Changing a nanobody against a bacterial YlxP-like protein

Target, the YlxP-like protein: MPVGLIEITMRLFGVKSLKEKRSLVRPILAKLRHDFNCAVIESDAQDSHDVFVLSAVTINTSSIEMGITLDNIFKTVEHESSLPCDVTRREIFS

Starting nanobody, numbered sequentially along its chain: QVQLQESGGGLVQAGGSLRLSCAASGSTSSINFMGWYRQAPGKQREFVAISTSISIYYAGSVKGRFTISRDNAKNTVYLQMNSLEPEDTAVYYCNVLQGTSEYWGQGTQVTVSA

In silico complex, binder last:
């Protein structure tokens, strides 16, 4: 039974407060929770309004399907934010 | 600690080209974001181009004219600026994100004359 982990780091622009950051990123977290069988949190940089870091974990029956799922999580984040994103950790445990 | 050194700025006529370089030194492991911002006099600093480990992003005003590239062996990012316009006149700053730590260069002046 594969378990997948992906950490995504996003560069924010023009965000001047943590309140403004939360308004931007909460919809992204909610969409991931809705669209994927995953648990997701802001996993680092909670005190920064210039950087957002999320981590998602998920399970699947196939390592190939897990890879596709992690890629789709990234694509969803990139599409929803329209901001520069990087995958800063990606692991599949089987 | 990361130290950034920009070079390649200068004066050029409209339609000309310049290539900026930014070398990162010090504790340079795990640098995931390298890029360029600019600030014109009396204006706010704005995003120009960013290279991540997997993607490249451009501001709409420079897309098709500017190209970011990166030499990971040298921890150096480049900005090739073609078809320069007077509106591109600004101080250009190198920016690096290492994990969640952000570093800025001192800036290099680019001046585009009509």
């Amino acid at each position: 039974m594969p378990v997948g982990l992906i950490e995504i780091t996003m560069r924010l622009f023009g965000v001047k407060s943590l309140k403004e950051k939360r308004s931007l990123v909460r919809p992204i977290l909610a969409k991931l929770r809705h669209d994927f069988n995953c648990a997701v949190i802001e996993s680092d940089a909670q005190d920064s309004h210039d950087v957002f870091v999320l981590s998602a974990v998920t399970i699947n029956t196939s390592s190939i399907e897990m890879g596709i799922t992690l890629d789709n999580i990234f694509k969803t984040v990139e599409h929803e934010s329209s901001l520069p994103c990087d995958v800063t950790r990606r692991e599949i445990f089987s | 600690q990361v130290q950034l050194q920009e070079s390649g700025g200068g004066l050029v006529q409209a339609g000309g080209s310049l290539r900026l370089s930014c070398a990162a030194s010090g504790s340079t492991s795990s640098i995931n974001f390298m890029g360029w911002y600019r600030q014109a006099p009396g204006k706010q600093r704005e995003f120009v181009a960013i290279s991540t480990s997997i993607s490249i992003y451009y501001a709409g005003s420079v897309k098709g004219r500017f190209t970011i590239s990166r030499d990971n062996a040298k921890n150096t990012v480049y900005l090739q600026m073609n078809s320069l316009e007077p509106e591109d006149t600004a101080v250009y700053y190198c920016n690096v994100l290492q994990g969640t730590s952000e570093y800025w260069g001192q800036g290099t002046q680019v001046t585009v004359s009509a």

All structures and outcomes here are model predictions, not experimental findings.

What does S55K+G99R do to the starting design, our first reference? The binder's Ser55 (CDR2) grazes target Glu78, while Gly99 (CDR3) has no steady contact.

Prediction: Binding strengthens, and this variant becomes the reference. Lys55 forms a salt bridge with Glu78, a plausible source of the gain. Arg99 only brushes target Thr9, and binder Asn32 loses its hydrogen bond to Asp86.

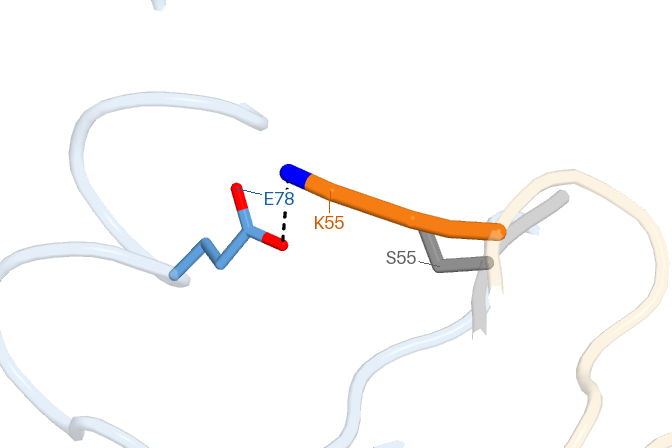
S55K beside Glu78, with the old side chain gray, the new one orange and target residues blue. These views use one predicted model apiece and draw its polar contacts as dashes; the text counts only contacts that most of the models share.

How does F33Y+T52R+R99Y compare? Phe33 (CDR1) rests on the target's Thr9, Arg11 and Pro84 through Asp86, Thr52 (CDR2) on Asp86, and Arg99 lightly on Thr9.

Prediction: Binding weakens greatly, with no reliable placement of the nanobody. Larger side chains at 33 and 52 may crowd the interface.

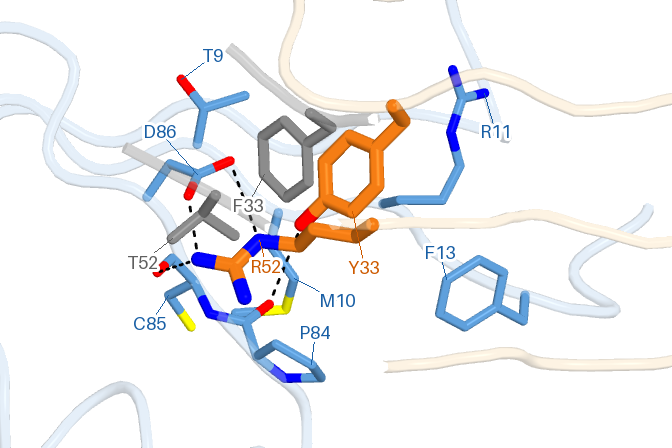
F33Y+T52R near target Thr9, Arg11, Pro84 and Asp86.

What about S53T+Y57D, both in CDR2? Ser53 hydrogen-bonds to target Asp86 through backbone and side chain. Tyr57 lies against Glu78 and Pro84, hydrogen-bonding to Glu78 and the Cys85 backbone.

Prediction: The pair weakens binding. Thr53 keeps both hydrogen bonds, but Asp57 makes no lasting contact, so losing the tyrosine is the likelier cause.

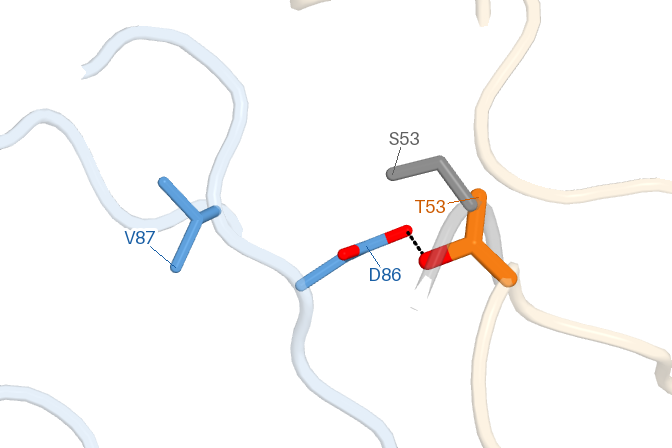
S53T with target Asp86 and Val87.

Does I54L+K55R matter? In CDR2, Ile54 touches target Phe74 and Val87, and Lys55 pairs with Glu78.

Prediction: Binding is essentially unchanged, and the reference stays. Leu54 reaches the same residues and Arg55 keeps the salt bridge, as their similar chemistry would suggest.

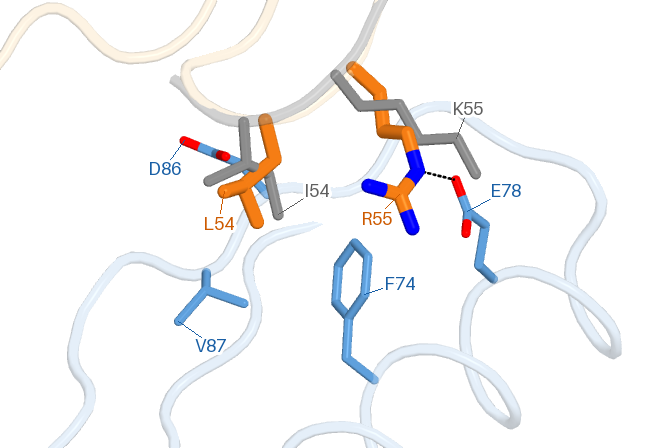
I54L+K55R with target Phe74, Glu78 and Val87.

What happens with I50D+K55R+N95W? The binder's Ile50 (CDR2) skims target Arg11 and Pro84, Lys55 pairs with Glu78, and Asn95 (CDR3) hydrogen-bonds to Arg11.

Prediction: Binding weakens sharply, and the complex is uncertain. Arg55 was tolerated before, which points toward the charge at 50 or the bulk at 95.

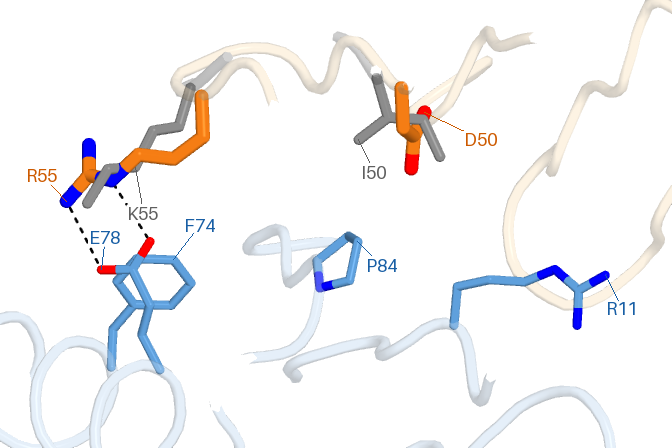
K55R+I50D near target Arg11, Glu78 and Pro84.

How does Y57F+T100P+E102R fare? Tyr57 hydrogen-bonds to target Glu78 and Cys85. In CDR3, Thr100 touches Asp44 and Ala45, and Glu102 forms a salt bridge with Arg11, though it lies near the target's like-charged Asp50.

Prediction: Binding is much weaker, without a dependable pose. Arg102 could repel Arg11, while Phe57 lacks the hydroxyl and proline may distort the loop.

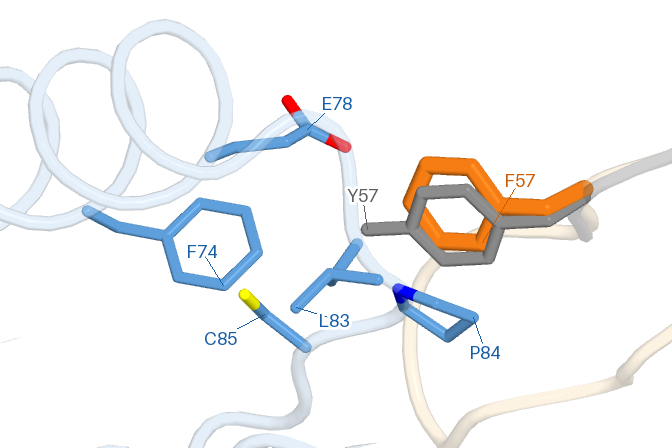
Y57F laid onto the reference pose, near target Glu78, Pro84 and Cys85.

What follows from T52N+S53I+Y57R? Thr52 and Ser53 both meet target Asp86, and Tyr57 spans Glu78, Pro84 and Cys85.

Prediction: The changes weaken binding severely and leave the pose unresolved. Isoleucine cannot replace the serine's side-chain hydrogen bond, and arginine may cover Pro84 poorly.

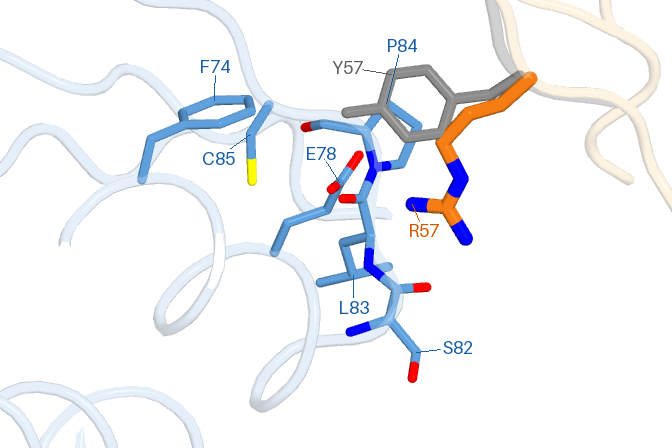
Y57R laid onto the reference pose, near target Glu78, Leu83 and Pro84.

What does Y57S+N95Y+L97M bring? Tyr57 covers target Pro84, Asn95 hydrogen-bonds to Arg11, and Leu97 (CDR3) leans on Val51.

Prediction: A large weakening, with no trustworthy complex. Serine probably leaves a gap at Pro84, and tyrosine may be too big beside Arg11.

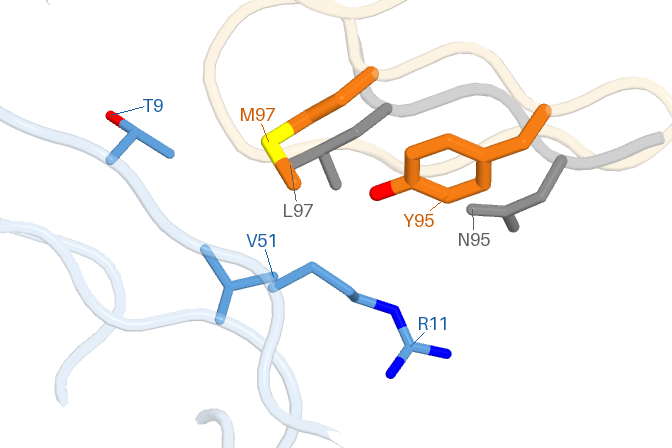
L97M+N95Y near target Thr9, Arg11 and Val51.

And N95Y+T100W+E102Y, all in CDR3? Asn95 and Glu102 both engage target Arg11, while Thr100 sits against Asp44 and Ala45.

Prediction: Binding weakens greatly, and no clear pose emerges. Replacing two polar partners of Arg11 with large rings may be the cause.

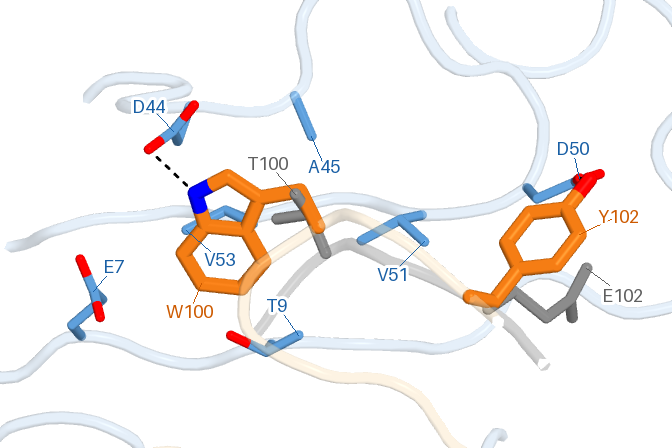
T100W+E102Y near target Asp44, Ala45 and Asp50.

How does CDR2 respond to T52V+S53Y+Y57H? Thr52 touches target Asp86, Ser53 hydrogen-bonds to it, and Tyr57 contacts Glu78, Pro84 and Cys85.

Prediction: Binding weakens. Val52 touches Pro84 and Asp86, Tyr53 merely rests on Asp86, and His57 retains only Pro84. The hydrogen bonds lost at 53 and 57 probably outweigh the one Asn32 regains with Asp86.

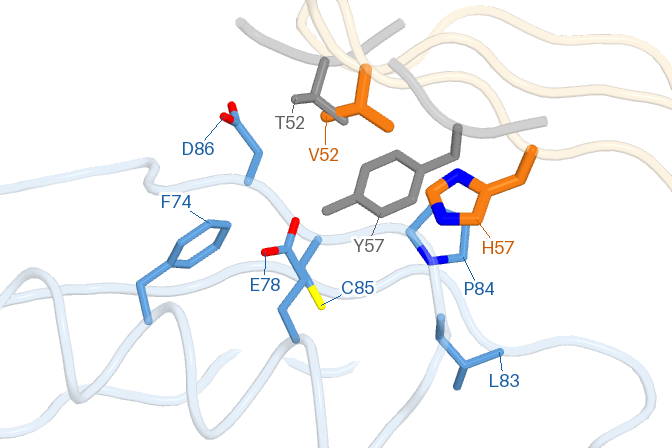
Y57H+T52V with target Glu78, Pro84 and Asp86.

What is the effect of F33I+I54T+E102D? Phe33 spreads over target Thr9, Arg11 and Pro84 through Asp86. Ile54 touches Phe74 and Val87, and Glu102 pairs with Arg11 near target Asp50.

Prediction: Binding strengthens greatly, making this the reference. Ile33 touches just Cys85, Thr54 keeps Phe74 and hydrogen-bonds to Glu78, and the shorter Asp102 holds Arg11 without closely approaching Asp50. Asn32 gains a hydrogen bond to the Val87 backbone, while Lys55 and Tyr57 lose their polar links to Glu78. Less repulsion and a resettled fit may both help, but no change is tested alone.

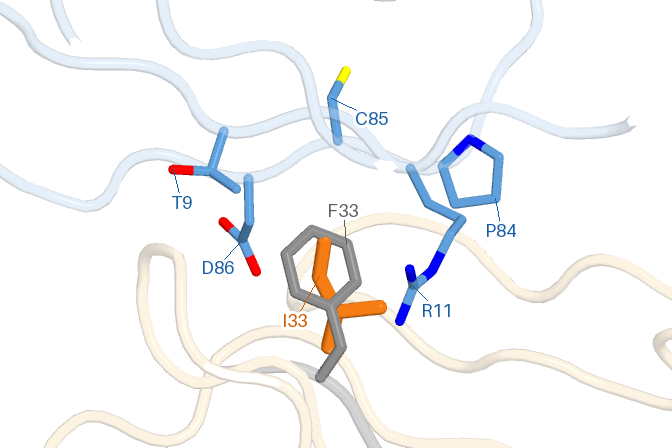
F33I with target Thr9, Arg11, Cys85 and Asp86.

What does N95Y+L97Y do to this reference? Asn95 hydrogen-bonds to target Arg11, and Leu97 contacts Thr9 and Val51.

Prediction: Binding is far weaker, and the placement is in doubt. As in the earlier variants with a ring at 95, crowding near Arg11 is plausible.

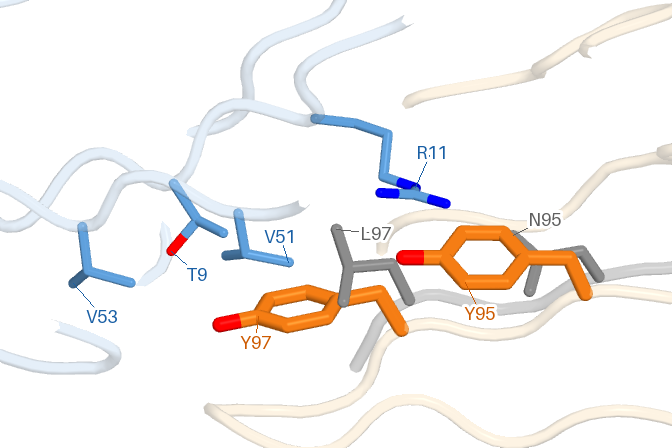
L97Y+N95Y near target Thr9, Arg11 and Val51.

What about S53G+Y57I+D102N? Ser53 hydrogen-bonds to target Asp86, and Asp102 pairs with Arg11. Tyr57 now lies on Leu83 and Pro84, hydrogen-bonding to the Leu83 backbone.

Prediction: Together they weaken binding greatly, giving no credible pose. Two hydroxyls and a charge disappear, probably loosening three anchors at once.

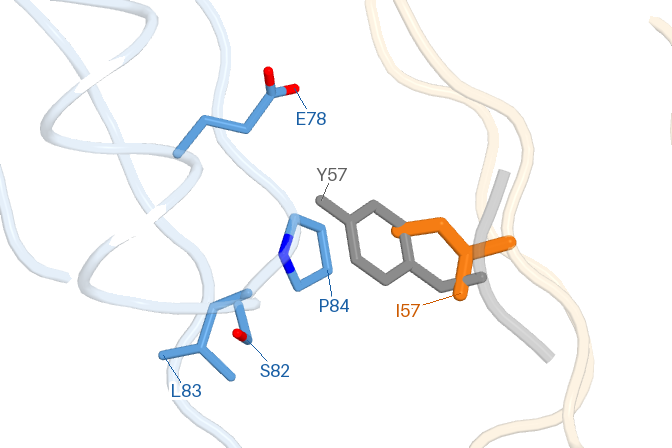
Y57I near target Leu83 and Pro84.

Does I31L+I56A+T100V make a difference? Ile31 (CDR1) and Ile56 (CDR2) have no steady target contact, and Thr100 touches Asp44 and Ala45.

Prediction: Binding strengthens, and the variant takes over as reference. Leu31 and Ala56 remain off the target, and Val100 touches the same residues as threonine. The contacts do not explain the gain.

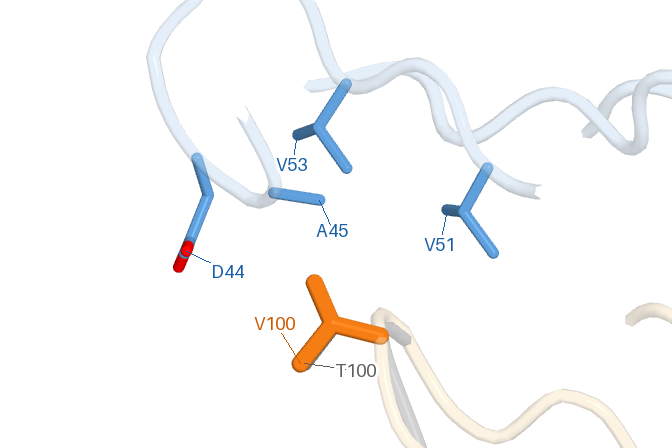
T100V with target Asp44 and Ala45.

How does I50L+Y57E+D102E compare? The binder's Ile50 rests on target Phe13 and Pro84, Tyr57 on Leu83 and Pro84, and Asp102 pairs with Arg11.

Prediction: Binding weakens by a wide margin. Leu50 and Glu102 preserve their contacts, but Glu57 hardly reaches Pro84, and framework Tyr37 loses Arg11 and Phe13. An acid likely suits the nonpolar Leu83 and Pro84 poorly.

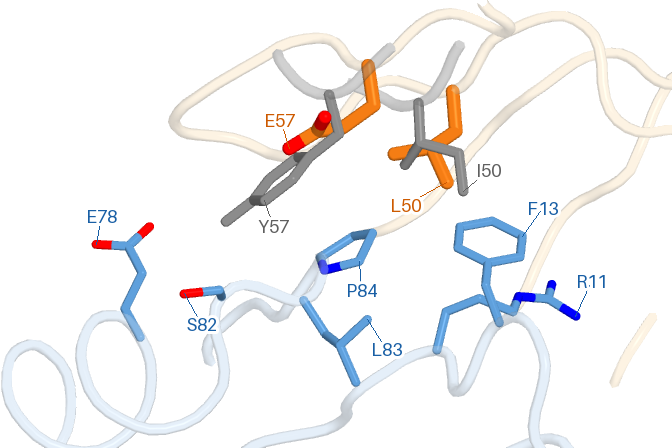
I50L+Y57E with target Phe13, Leu83 and Pro84.

What comes of N32D+Y57F+D102N? Asn32 (CDR1) touches target Asp86, Tyr57 hydrogen-bonds to the Leu83 backbone, and Asp102 pairs with Arg11.

Prediction: The result is weaker binding. Asp32 contacts Thr88 instead, perhaps repelled by Asp86. Phe57 still covers Leu83 and Pro84 but loses the hydrogen bond, and Asn102 trades the salt bridge for a hydrogen bond. Each could contribute.

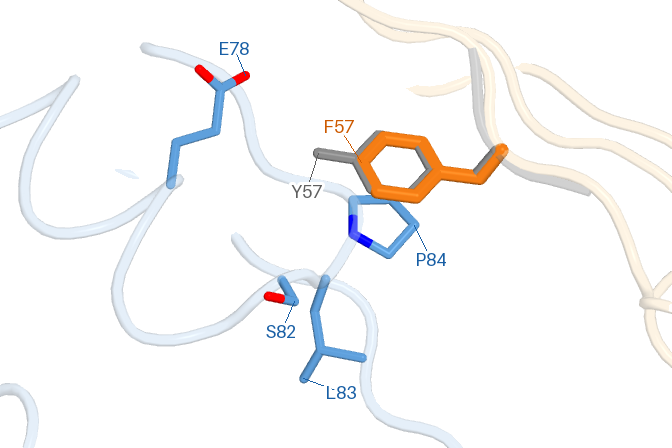
Y57F with target Leu83 and Pro84.

What happens with I50G+Y57G+V100T? The binder's Ile50 contacts target Phe13 and Pro84, Tyr57 contacts Leu83 and Pro84, and Val100 contacts Asp44 and Ala45.

Prediction: Binding weakens substantially. Both glycines scarcely touch the target, Thr100 keeps only Asp44, and Ser53 loses its backbone hydrogen bond to Asp86. Stripping the cover from Phe13 and Pro84 is the likely main cost.

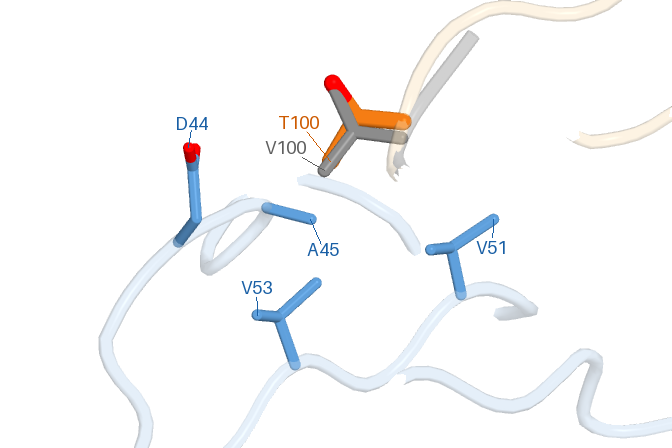
V100T with target Asp44 and Ala45.

The best design carries I31L+F33I+I54T+S55K+I56A+G99R+T100V+E102D. It has a confidently modelled interface and is predicted to bind far more strongly than the start.

Final sequence: QVQLQESGGGLVQAGGSLRLSCAASGSTSSLNIMGWYRQAPGKQREFVAISTSTKAYYAGSVKGRFTISRDNAKNTVYLQMNSLEPEDTAVYYCNVLQRVSDYWGQGTQVTVSA

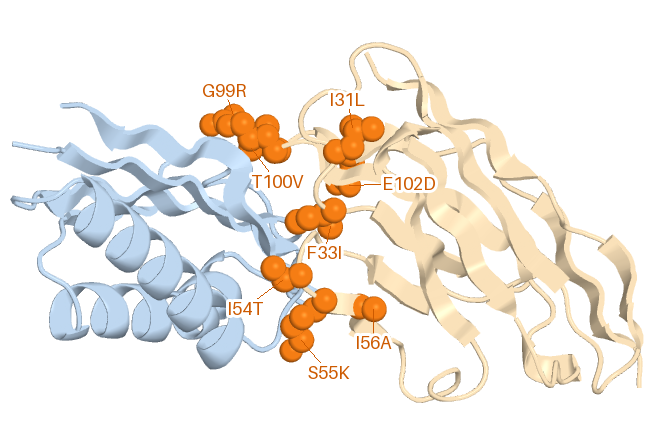
The final complex, target pale blue and binder pale orange, with changed side chains as orange spheres.

What does this target want? Since the changes came in groups, each preference is an inference. The predictions favor nonpolar cover for the target's Phe13, Leu83 and Pro84, supplied by the binder's Tyr37, Phe47, Ile50 and Tyr57. Tyr57 also hydrogen-bonds to the target backbone, and every variant replacing it is predicted to bind more weakly. Along the target's strands, the predictions favor moderately sized side chains: Ile33, Thr52 and Leu97 for packing, and Asn32 and the hydrogen-bonding Ser53 at Asp86.

Around target Arg11, the favored partners are Tyr37, a small polar Asn95 and a short acidic Asp102. Thr54 and Lys55 meet target Glu78, and Val100 lies against Asp44 and Ala45. Arg99, barely engaged at first, forms salt bridges with target Glu7 and Asp44 in the final model. The predictions argue against large rings at binder position 95, acid or glycine at 50 and 57, losing the hydroxyl at 53, and giving up the negative charge at 102.